User: The target is a thiamine phosphate synthase/TenI domain-containing protein from an Alphaproteobacteria bacterium.

Target sequence: MKQGLYLICGAETPDPITSFAKEKAGRPDALLCDPAGMTDAELRKFAAAVQAENVAFIVKNDVETALRIGADGVQIDYRPDIKKIRSKIGDIALGVLCATRDEAMRAGEAGADYIGFDGENAKELTEWWAELFNLPCVDFNPSDSSDSADFRVKPLGG

Starting minibinder: DTMFRLRKAMRRLYTLAERAIDRGDPGAARAFLEELEERYLPRMSGPSAEEIREMVAELRERIEAL

Backbone model:
């Protein structure tokens, strides 16, 4: 299957709605938002703009904020209590950022909806994962991301 | 169901259909693609749905060549 497009909105994006408007013609499937420095009102407004284009709005790390603002999902770093997080968030998407094969397999078993890899080994881990598993994966290294990932990433405004 | 869960299900069915073609079983291949097209693909939105339709059409042509 062809790669989807996963936009990345870091905390330093000064006008995320305007930046997203420039990127929506690329037909993105999802957007990962770092909520640091944004109020709930700002996040709800941004999420609504993204969701209006049928783009999944994923909050980075902050599970409570994701639930409060009606995000489509949350991405967390790997941790042993993923099943507890899965239960708490109900049916919304759960992404898990992993550093090893073991973490990725455990995250998948615990109910992740996608696996993410970053860092030096991201391409190797992504290629290994994609050959063996149907659960979507994302290579978050934008300068050397694998063509085997289910999504290519692009920084918003970059 | 999230977009991620739909992609997972469709990828599984597509792979099963490819394996069925590789073993010379067009009936099984058609059944997997039919489930993909009827159960999952209508729930996808946006340009990804069109791309998946094109991939399935290509696979159906391979089935007819058996």
């Amino acid at each position: 299957m062809k790669q989807g497009l996963y936009l990345i909105c870091g905390a330093e994006t000064p006008d995320p709605i305007t930046s997203f408007a420039k990127e929506k013609a690329g037909r993105p499937d999802a957007l990962l938002c770092d909520p640091a420095g944004m109020t709930d009102a700002e996040l709800r407004k941004f999420a609504a703009a993204v969701q209006a284009e049928n783009v999944a709005f994923i909050v980075k790390n902050d599970v409570e904020t994701a639930l409060r603002i009606g995000a489509d999902g949350v991405q967390i770093d790997y941790r042993p209590d993923i099943k507890k997080i899965r239960s708490k968030i109900g049916d919304i998407a759960l992404g898990v950022l992993c550093a090893t094969r073991d973490e990725a397999m455990r995250a998948g078993e615990a109910g992740a909806d996608y696996i993410g890899f970053d860092g030096e080994n991201a391409k190797e881990l992504t290629e290994w994962w994609a050959e063996l598993f149907n659960l979507p994966c994302v290579d978050f290294n934008p300068s050397d991301s694998s063509d085997s990932a289910d999504f290519r990433v692009k920084p918003l405004g970059g | 169901d999230t977009m991620f869960r739909l992609r997972k299900a469709m990828r599984r069915l597509y792979t099963l259909a490819e394996r069925a073609i590789d073993r010379g079983d067009p009936g099984a291949a058609r059944a997997f693609l039919e489930e993909l097209e009827e159960r999952y693909l209508p729930r996808m939105s946006g340009p990804s749905a069109e791309e998946i339709r094109e991939m399935v059409a290509e696979l159906r042509e391979r089935i007819e060549a058996l």

Expert: Every structure and outcome here is a computed prediction, and none has been tested by experiment.

User: What does Phe4→Met/Met55→Ile do to the binder?

Expert: Predicted affinity decreases sharply, and the mutant cannot be placed reliably. Phe4, in the binder's first helix, lies against the target's Tyr6, Ala93, Asp113, Tyr114 and Phe151, while Met55, in the third helix, touches target Met1. A flexible methionine may fill that largely aromatic patch less well than a ring, though either mutation could be responsible.

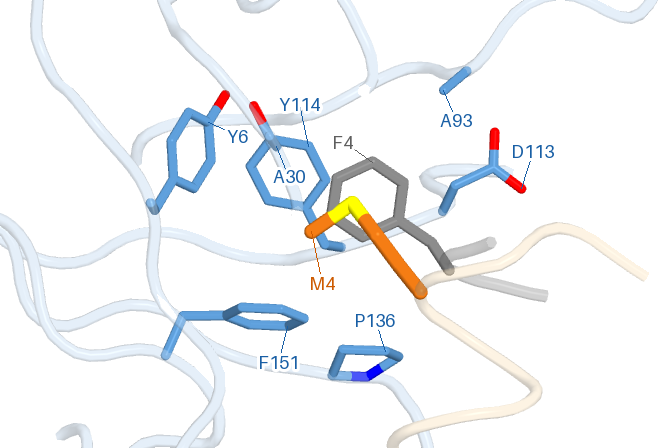
Phe4→Met near target Tyr6, Ala93, Tyr114 and Phe151, with the old side chain gray, the new one orange and target residues blue. The close-ups each come from a single predicted structure, whose polar contacts are dashed; the text goes by what most predictions agree on, which may be fewer bonds.

User: How about Arg5→Glu/Pro47→Thr?

Expert: It ranks about the same, so the starting sequence remains the working design. Arg5 forms salt bridges with target Asp91 and Asp113 but sits near the like-charged Arg86. Glu5 loses those bridges, lies near Asp113 and touches Pro136, while Thr47 keeps proline's contact with target Arg27. Tolerating a charge reversal suggests the bridges are dispensable.

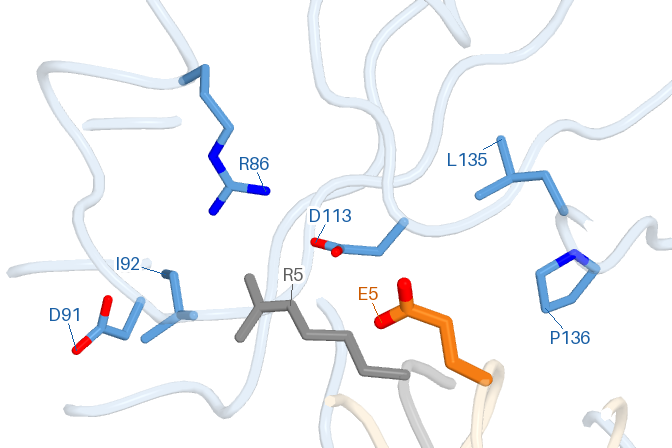
Arg5→Glu with target Arg86, Asp91, Asp113 and Pro136.

User: And Arg11→Lys/Tyr14→Phe?

Expert: The calculation favors this mutant, which becomes the working design. Lys11 keeps the salt bridge to target Asp150 and hydrogen-bonds to the backbone of Asn134 instead of Ala130. Tyr14 had no consistent contact, whereas Phe14 rests against target Met1, a good partner for a nonpolar ring. Binder Arg7 also gains contacts with Met1, Pro136 and Asp150. Either mutation could account for the gain.

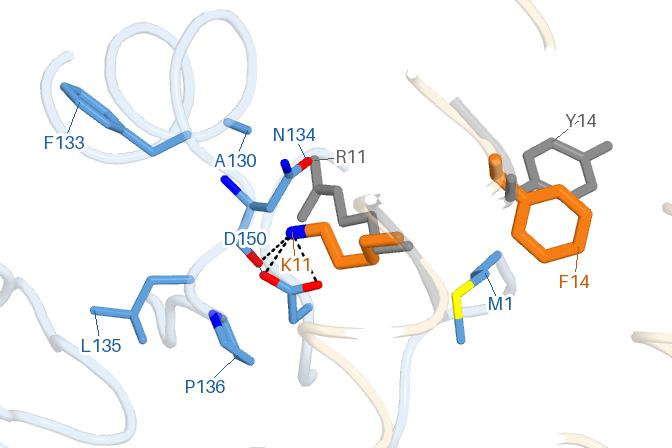
Arg11→Lys/Tyr14→Phe with target Met1, Ala130, Asn134 and Asp150.

User: What happens with Met3→Phe/Lys11→Leu?

Expert: It scores far below the working design, with no dependable binding mode. Leucine cannot reproduce Lys11's salt bridge to target Asp150 or its hydrogen bond to Asn134. A rigid ring may also fit poorly where Met3 meets target Asp29 and Phe151.

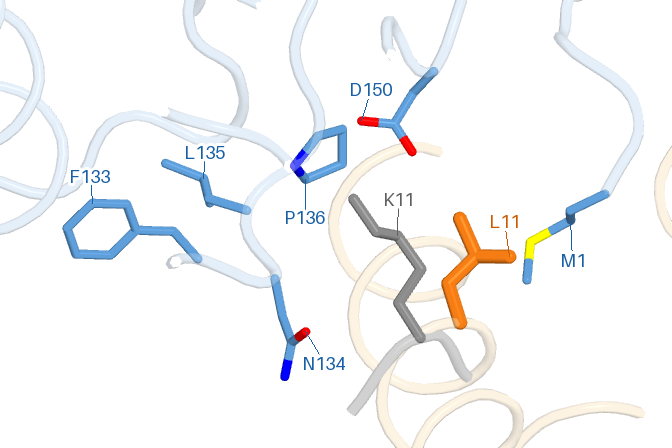
Lys11→Leu with target Met1, Asn134 and Asp150.

User: How does Arg5→Leu/Lys8→Arg fare?

Expert: It is a much poorer predicted binder and docks differently. Leu5 leaves target Asp91 and Asp113 for Tyr114, Pro136 and Phe151. Lys8 lay along target Asn134, Leu135 and Pro136, but Arg8 reaches Met1, Phe151 and the backbones of Lys2 and Asp150. The leucine may be pulling the helix toward the aromatic patch that Phe4 uses.

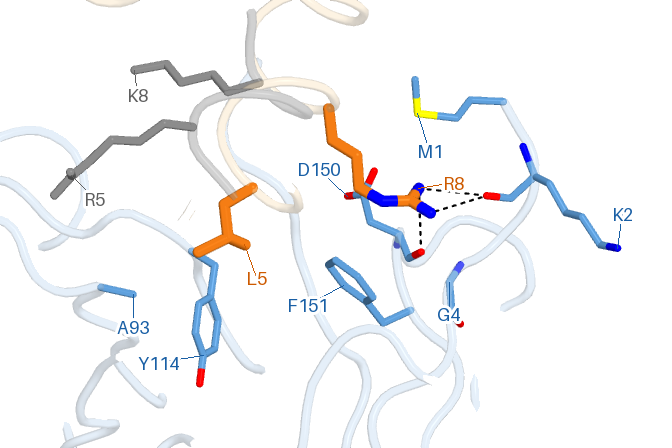
Arg5→Leu/Lys8→Arg with target Met1, Lys2, Tyr114, Asp150 and Phe151.

User: What about Met3→Ser/Glu51→Gln?

Expert: The calculation strongly disfavors it. Serine hardly reaches target Asp29 and Phe151, which Met3 covered, and binder Phe4 loses its contact with Ala93. Gln51 keeps glutamate's hydrogen bond to the target's Lys2 backbone and adds contact with Met1. The shortened side chain at position 3 therefore seems the likelier cause.

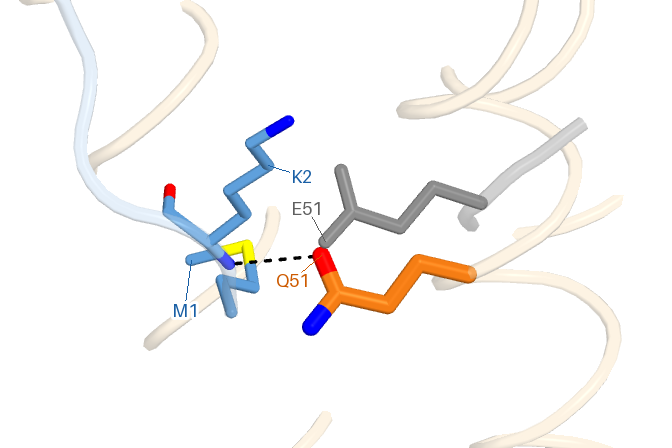
Glu51→Gln with target Met1 and Lys2.

User: And Thr2→Tyr/Arg7→Asn?

Expert: This ranks far worse, and its placement is uncertain. Arg7 bridges to target Asp150, hydrogen-bonds to the backbones of Lys2 and Asp150, and touches Met1, Pro136 and Phe151. Asparagine is neutral and probably too short for that network. Tyrosine also adds bulk where Thr2, just ahead of the first helix, meets target Ala93.

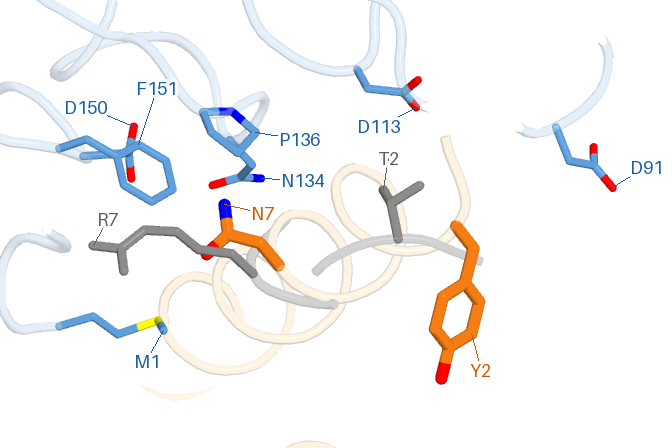
Thr2→Tyr/Arg7→Asn laid onto the earlier design's pose, with target Met1, Asp113, Asp150 and Phe151.

User: What comes of Arg5→Trp/Pro47→Leu?

Expert: Predicted affinity decreases steeply, and the binder adopts another pose. Trp5 touches target Asp113 without arginine's salt bridge or its hydrogen bond to the Asp91 backbone. Leu47 loses proline's contact with target Arg27. Since glutamate was tolerated at position 5, nonpolar bulk may matter more than the missing charge.

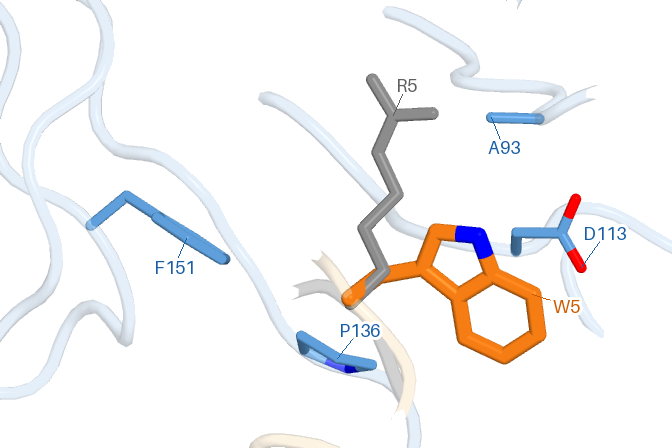
Arg5→Trp, with the old binder laid onto the new pose, beside target Ala93, Asp113, Pro136 and Phe151.

User: How does Ile52→Met/Met55→Trp compare?

Expert: It scores below the working design. Both third-helix positions still touch target Met1, and Trp55 also reaches Lys2. Binder Glu51 gains a salt bridge to target Arg27, but binder Arg7 loses its bridge to Asp150 and its contact with Pro136. Extra bulk around Met1 may disturb the first helix.

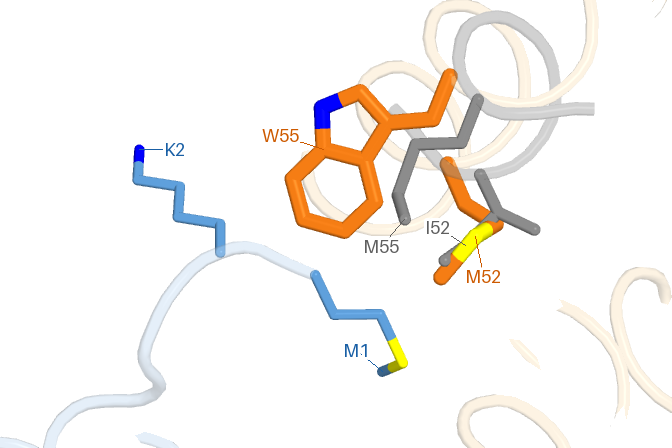
Ile52→Met/Met55→Trp with target Met1 and Lys2.

User: What about Lys11→Leu/Thr15→Lys?

Expert: It is heavily disfavored by the calculation, which finds no convincing pose. The mutations remove Lys11's salt bridge to target Asp150 and the hydrogen bonds both original residues make to Asn134. Both mutants carrying Leu11 behave this way, which points to a need for positive charge there, though neither isolates it.

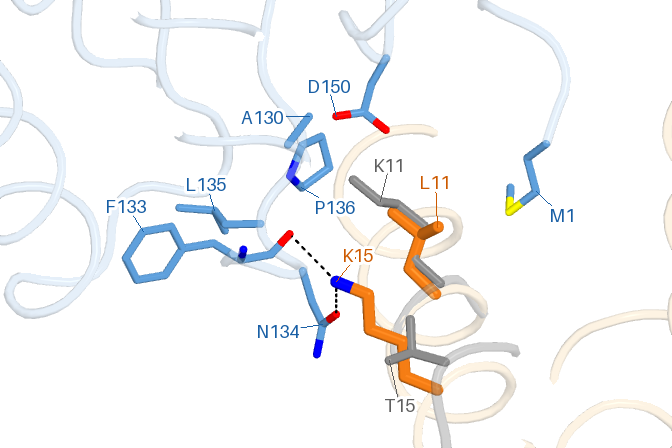
Lys11→Leu/Thr15→Lys with target Asn134, Leu135 and Asp150.

User: And Arg7→Trp/Lys11→Tyr?

Expert: This is a far poorer predicted binder, with a shifted pose. Trp7 lies against target Lys2, Gln3, Gly4, Asp150 and Phe151, and Tyr11 touches Lys2, but both salt bridges to Asp150 disappear. Aromatic surface apparently cannot replace charge pairing beside that aspartate.

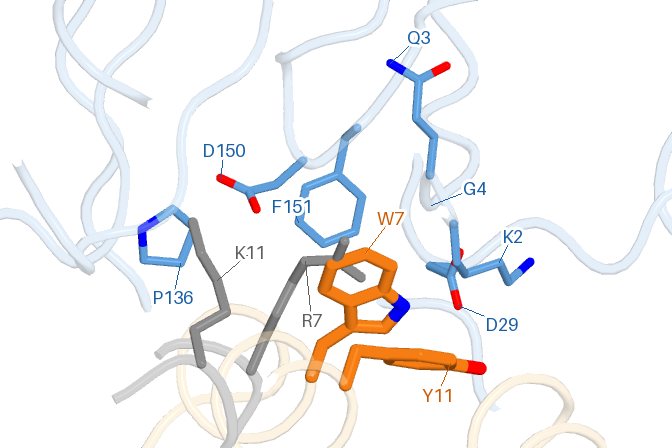
Arg7→Trp/Lys11→Tyr with target Lys2, Gln3, Gly4, Asp150 and Phe151.

User: What does Lys11→Arg/Met55→Glu do?

Expert: Predicted affinity increases, and this becomes the working design. The restored Arg11 keeps the bridge to target Asp150 and trades Asn134 for hydrogen bonds to the backbones of Met1, Asp147 and Ala149, which suits arginine's branched, donor-rich tip. Glu55 still touches Met1 and adds a hydrogen bond to the target's Lys2 backbone. Together they may hold the target's N-terminus more securely.

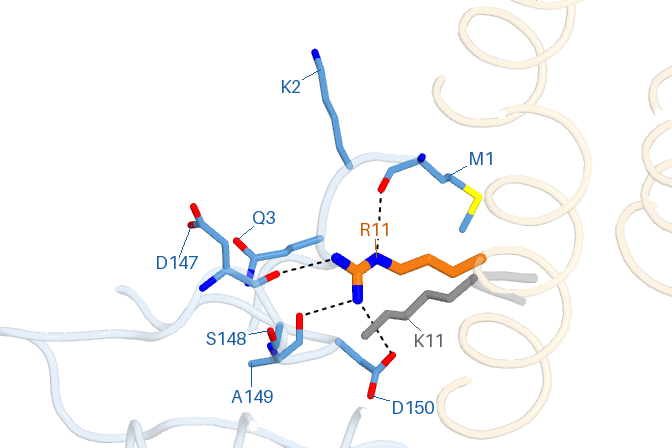
Lys11→Arg, with the old binder laid onto the new pose, beside target Met1, Asp147, Ala149 and Asp150.

User: How does Arg5→Leu/Lys8→Arg fare in this background?

Expert: It ranks worse, again with a different pose. Arg5's bridge to target Asp113 and hydrogen bond to the Ala112 backbone give way to leucine contacts with Tyr114, Pro136 and Phe151. Arg8 keeps the bridge that Lys8 now makes to Asp150, but leaves Asn134 and Pro136 for Met1, Lys2 and Phe151. The repeat suggests this pair misaligns the first helix.

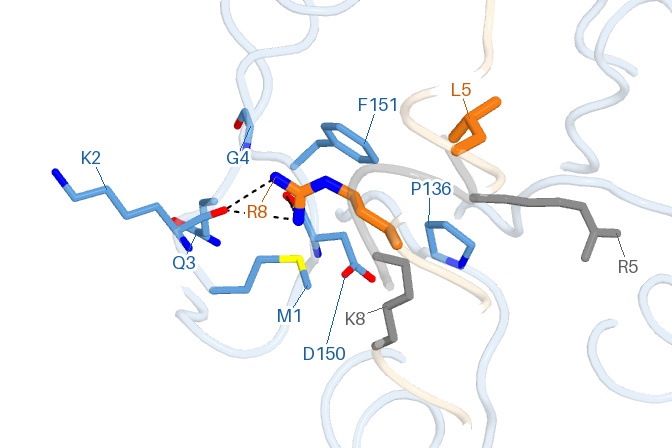
Arg5→Leu/Lys8→Arg with target Met1, Lys2, Pro136, Asp150 and Phe151.

User: What about Pro42→Ser/Ser48→Ala?

Expert: This is a better predicted binder and is carried forward as the working design. Position 42, in the second helix, has no lasting target contact either way. Ala48 gives up serine's hydrogen bond to target Asp29 and only grazes Arg27, Pro28 and Asp29. The contacts do not explain the gain, though alanine may stabilize the third helix.

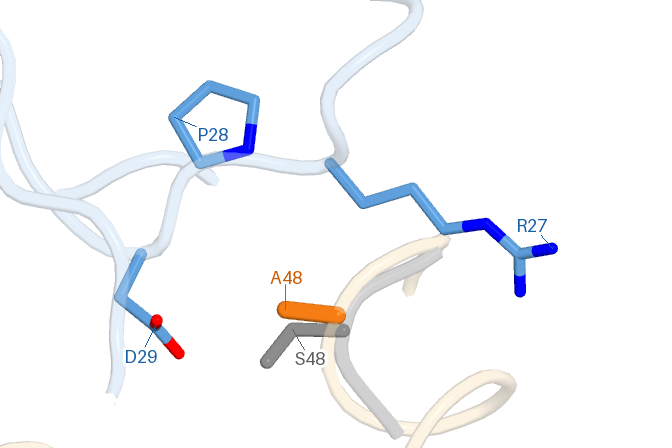
Ser48→Ala with target Arg27, Pro28 and Asp29.

User: And Arg7→Met/Lys8→Arg?

Expert: It scores far below the working design. By now Arg7 bridges to target Asp29, hydrogen-bonds to the Lys2 backbone and touches Gly4 and Phe151. Met7 retains only Phe151, and binder Glu54 loses its bridge to target Arg27. Arg8 keeps lysine's contacts and adds hydrogen bonds to the backbones of Ala130, Phe133 and Asn134, so losing Arg7 is the more plausible cause.

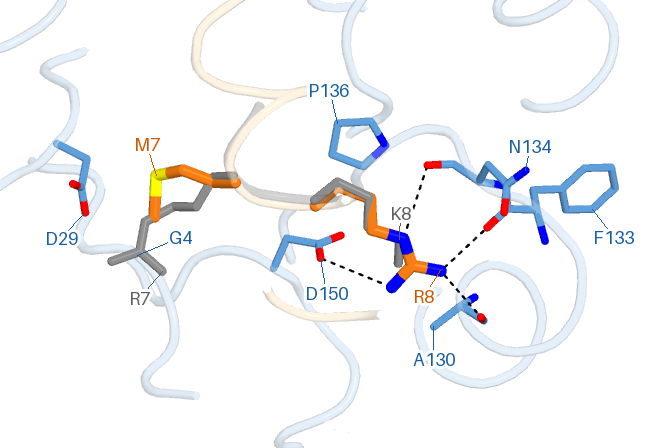
Arg7→Met/Lys8→Arg with target Asp29, Ala130, Phe133, Asn134 and Asp150.

User: How does Arg5→Trp/Arg12→Asn do?

Expert: Predicted affinity decreases greatly. Trp5 abandons target Ala112 and Asp113 for Ala93, Tyr114 and Phe151, possibly competing with binder Phe4. Asn12 hydrogen-bonds to target Asp150 and the Asn134 backbone, where Arg12 only brushed Asn134, but binder Arg11 loses its bond to the Met1 backbone.

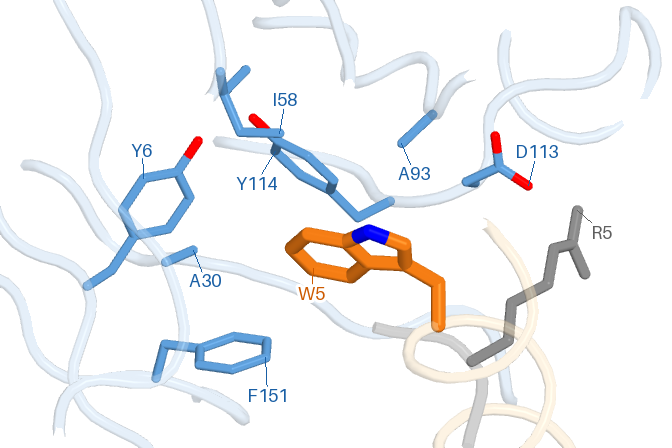
Arg5→Trp with target Ala93, Asp113, Tyr114 and Phe151.

User: What about Met3→Arg/Ser45→Glu?

Expert: The calculation disfavors it, so the working design stays. Arg3 leaves target Asp29 and Phe151 to touch Ala56 and hydrogen-bond to the Asn54 backbone. Glu45, in the loop before the third helix, loses serine's hydrogen bond to target Asn54. The new arginine contacts apparently do not make up for these losses.

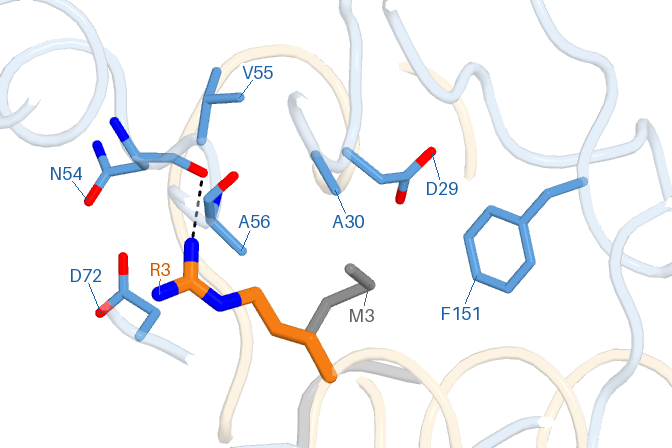
Met3→Arg with target Asp29, Asn54, Ala56 and Phe151.

User: Which design is best overall?

Expert: The one carrying Tyr14→Phe/Pro42→Ser/Ser48→Ala/Met55→Glu, with position 11 back at arginine. It ranks far better than the start, and its interface is predicted with confidence.

Final sequence: DTMFRLRKAMRRLFTLAERAIDRGDPGAARAFLEELEERYLSRMSGPAAEEIREEVAELRERIEAL

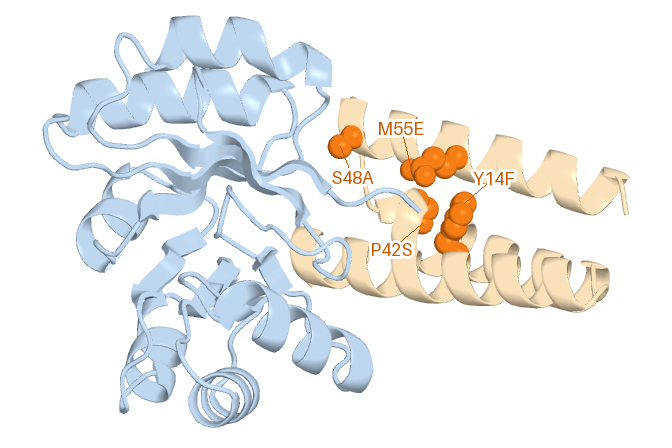
The whole final complex, with the target pale blue, the binder pale orange and side chains that differ from the start as orange spheres.

User: So what does this target want from a binder?

Expert: The predictions favor a first helix with a nonpolar anchor beside basic residues. Phe4 covers the target's Tyr6, Ala30, Ile58, Ala93, Tyr114 and Phe151, with Met3 alongside at Asp29 and Phe151. Arg7 pairs with target Asp29, while Lys8 and an arginine or lysine at position 11 pair with Asp150. Position 5 fares best when charged, with either sign tolerated.

Around the target's N-terminus, the predictions favor binder Met10, Phe14 and Ile52 against Met1, and Glu55 bonding to the Lys2 backbone. Binder Ser45 and Glu54 add polar links to target Asn54 and Arg27, and position 48 can be a small alanine.

The calculation disfavors mutants with leucine or tryptophan at position 5, uncharged residues at 7 or 11, or the tested replacements for Met3 and Phe4. Because mutations came in pairs, each of these single-position preferences is an inference.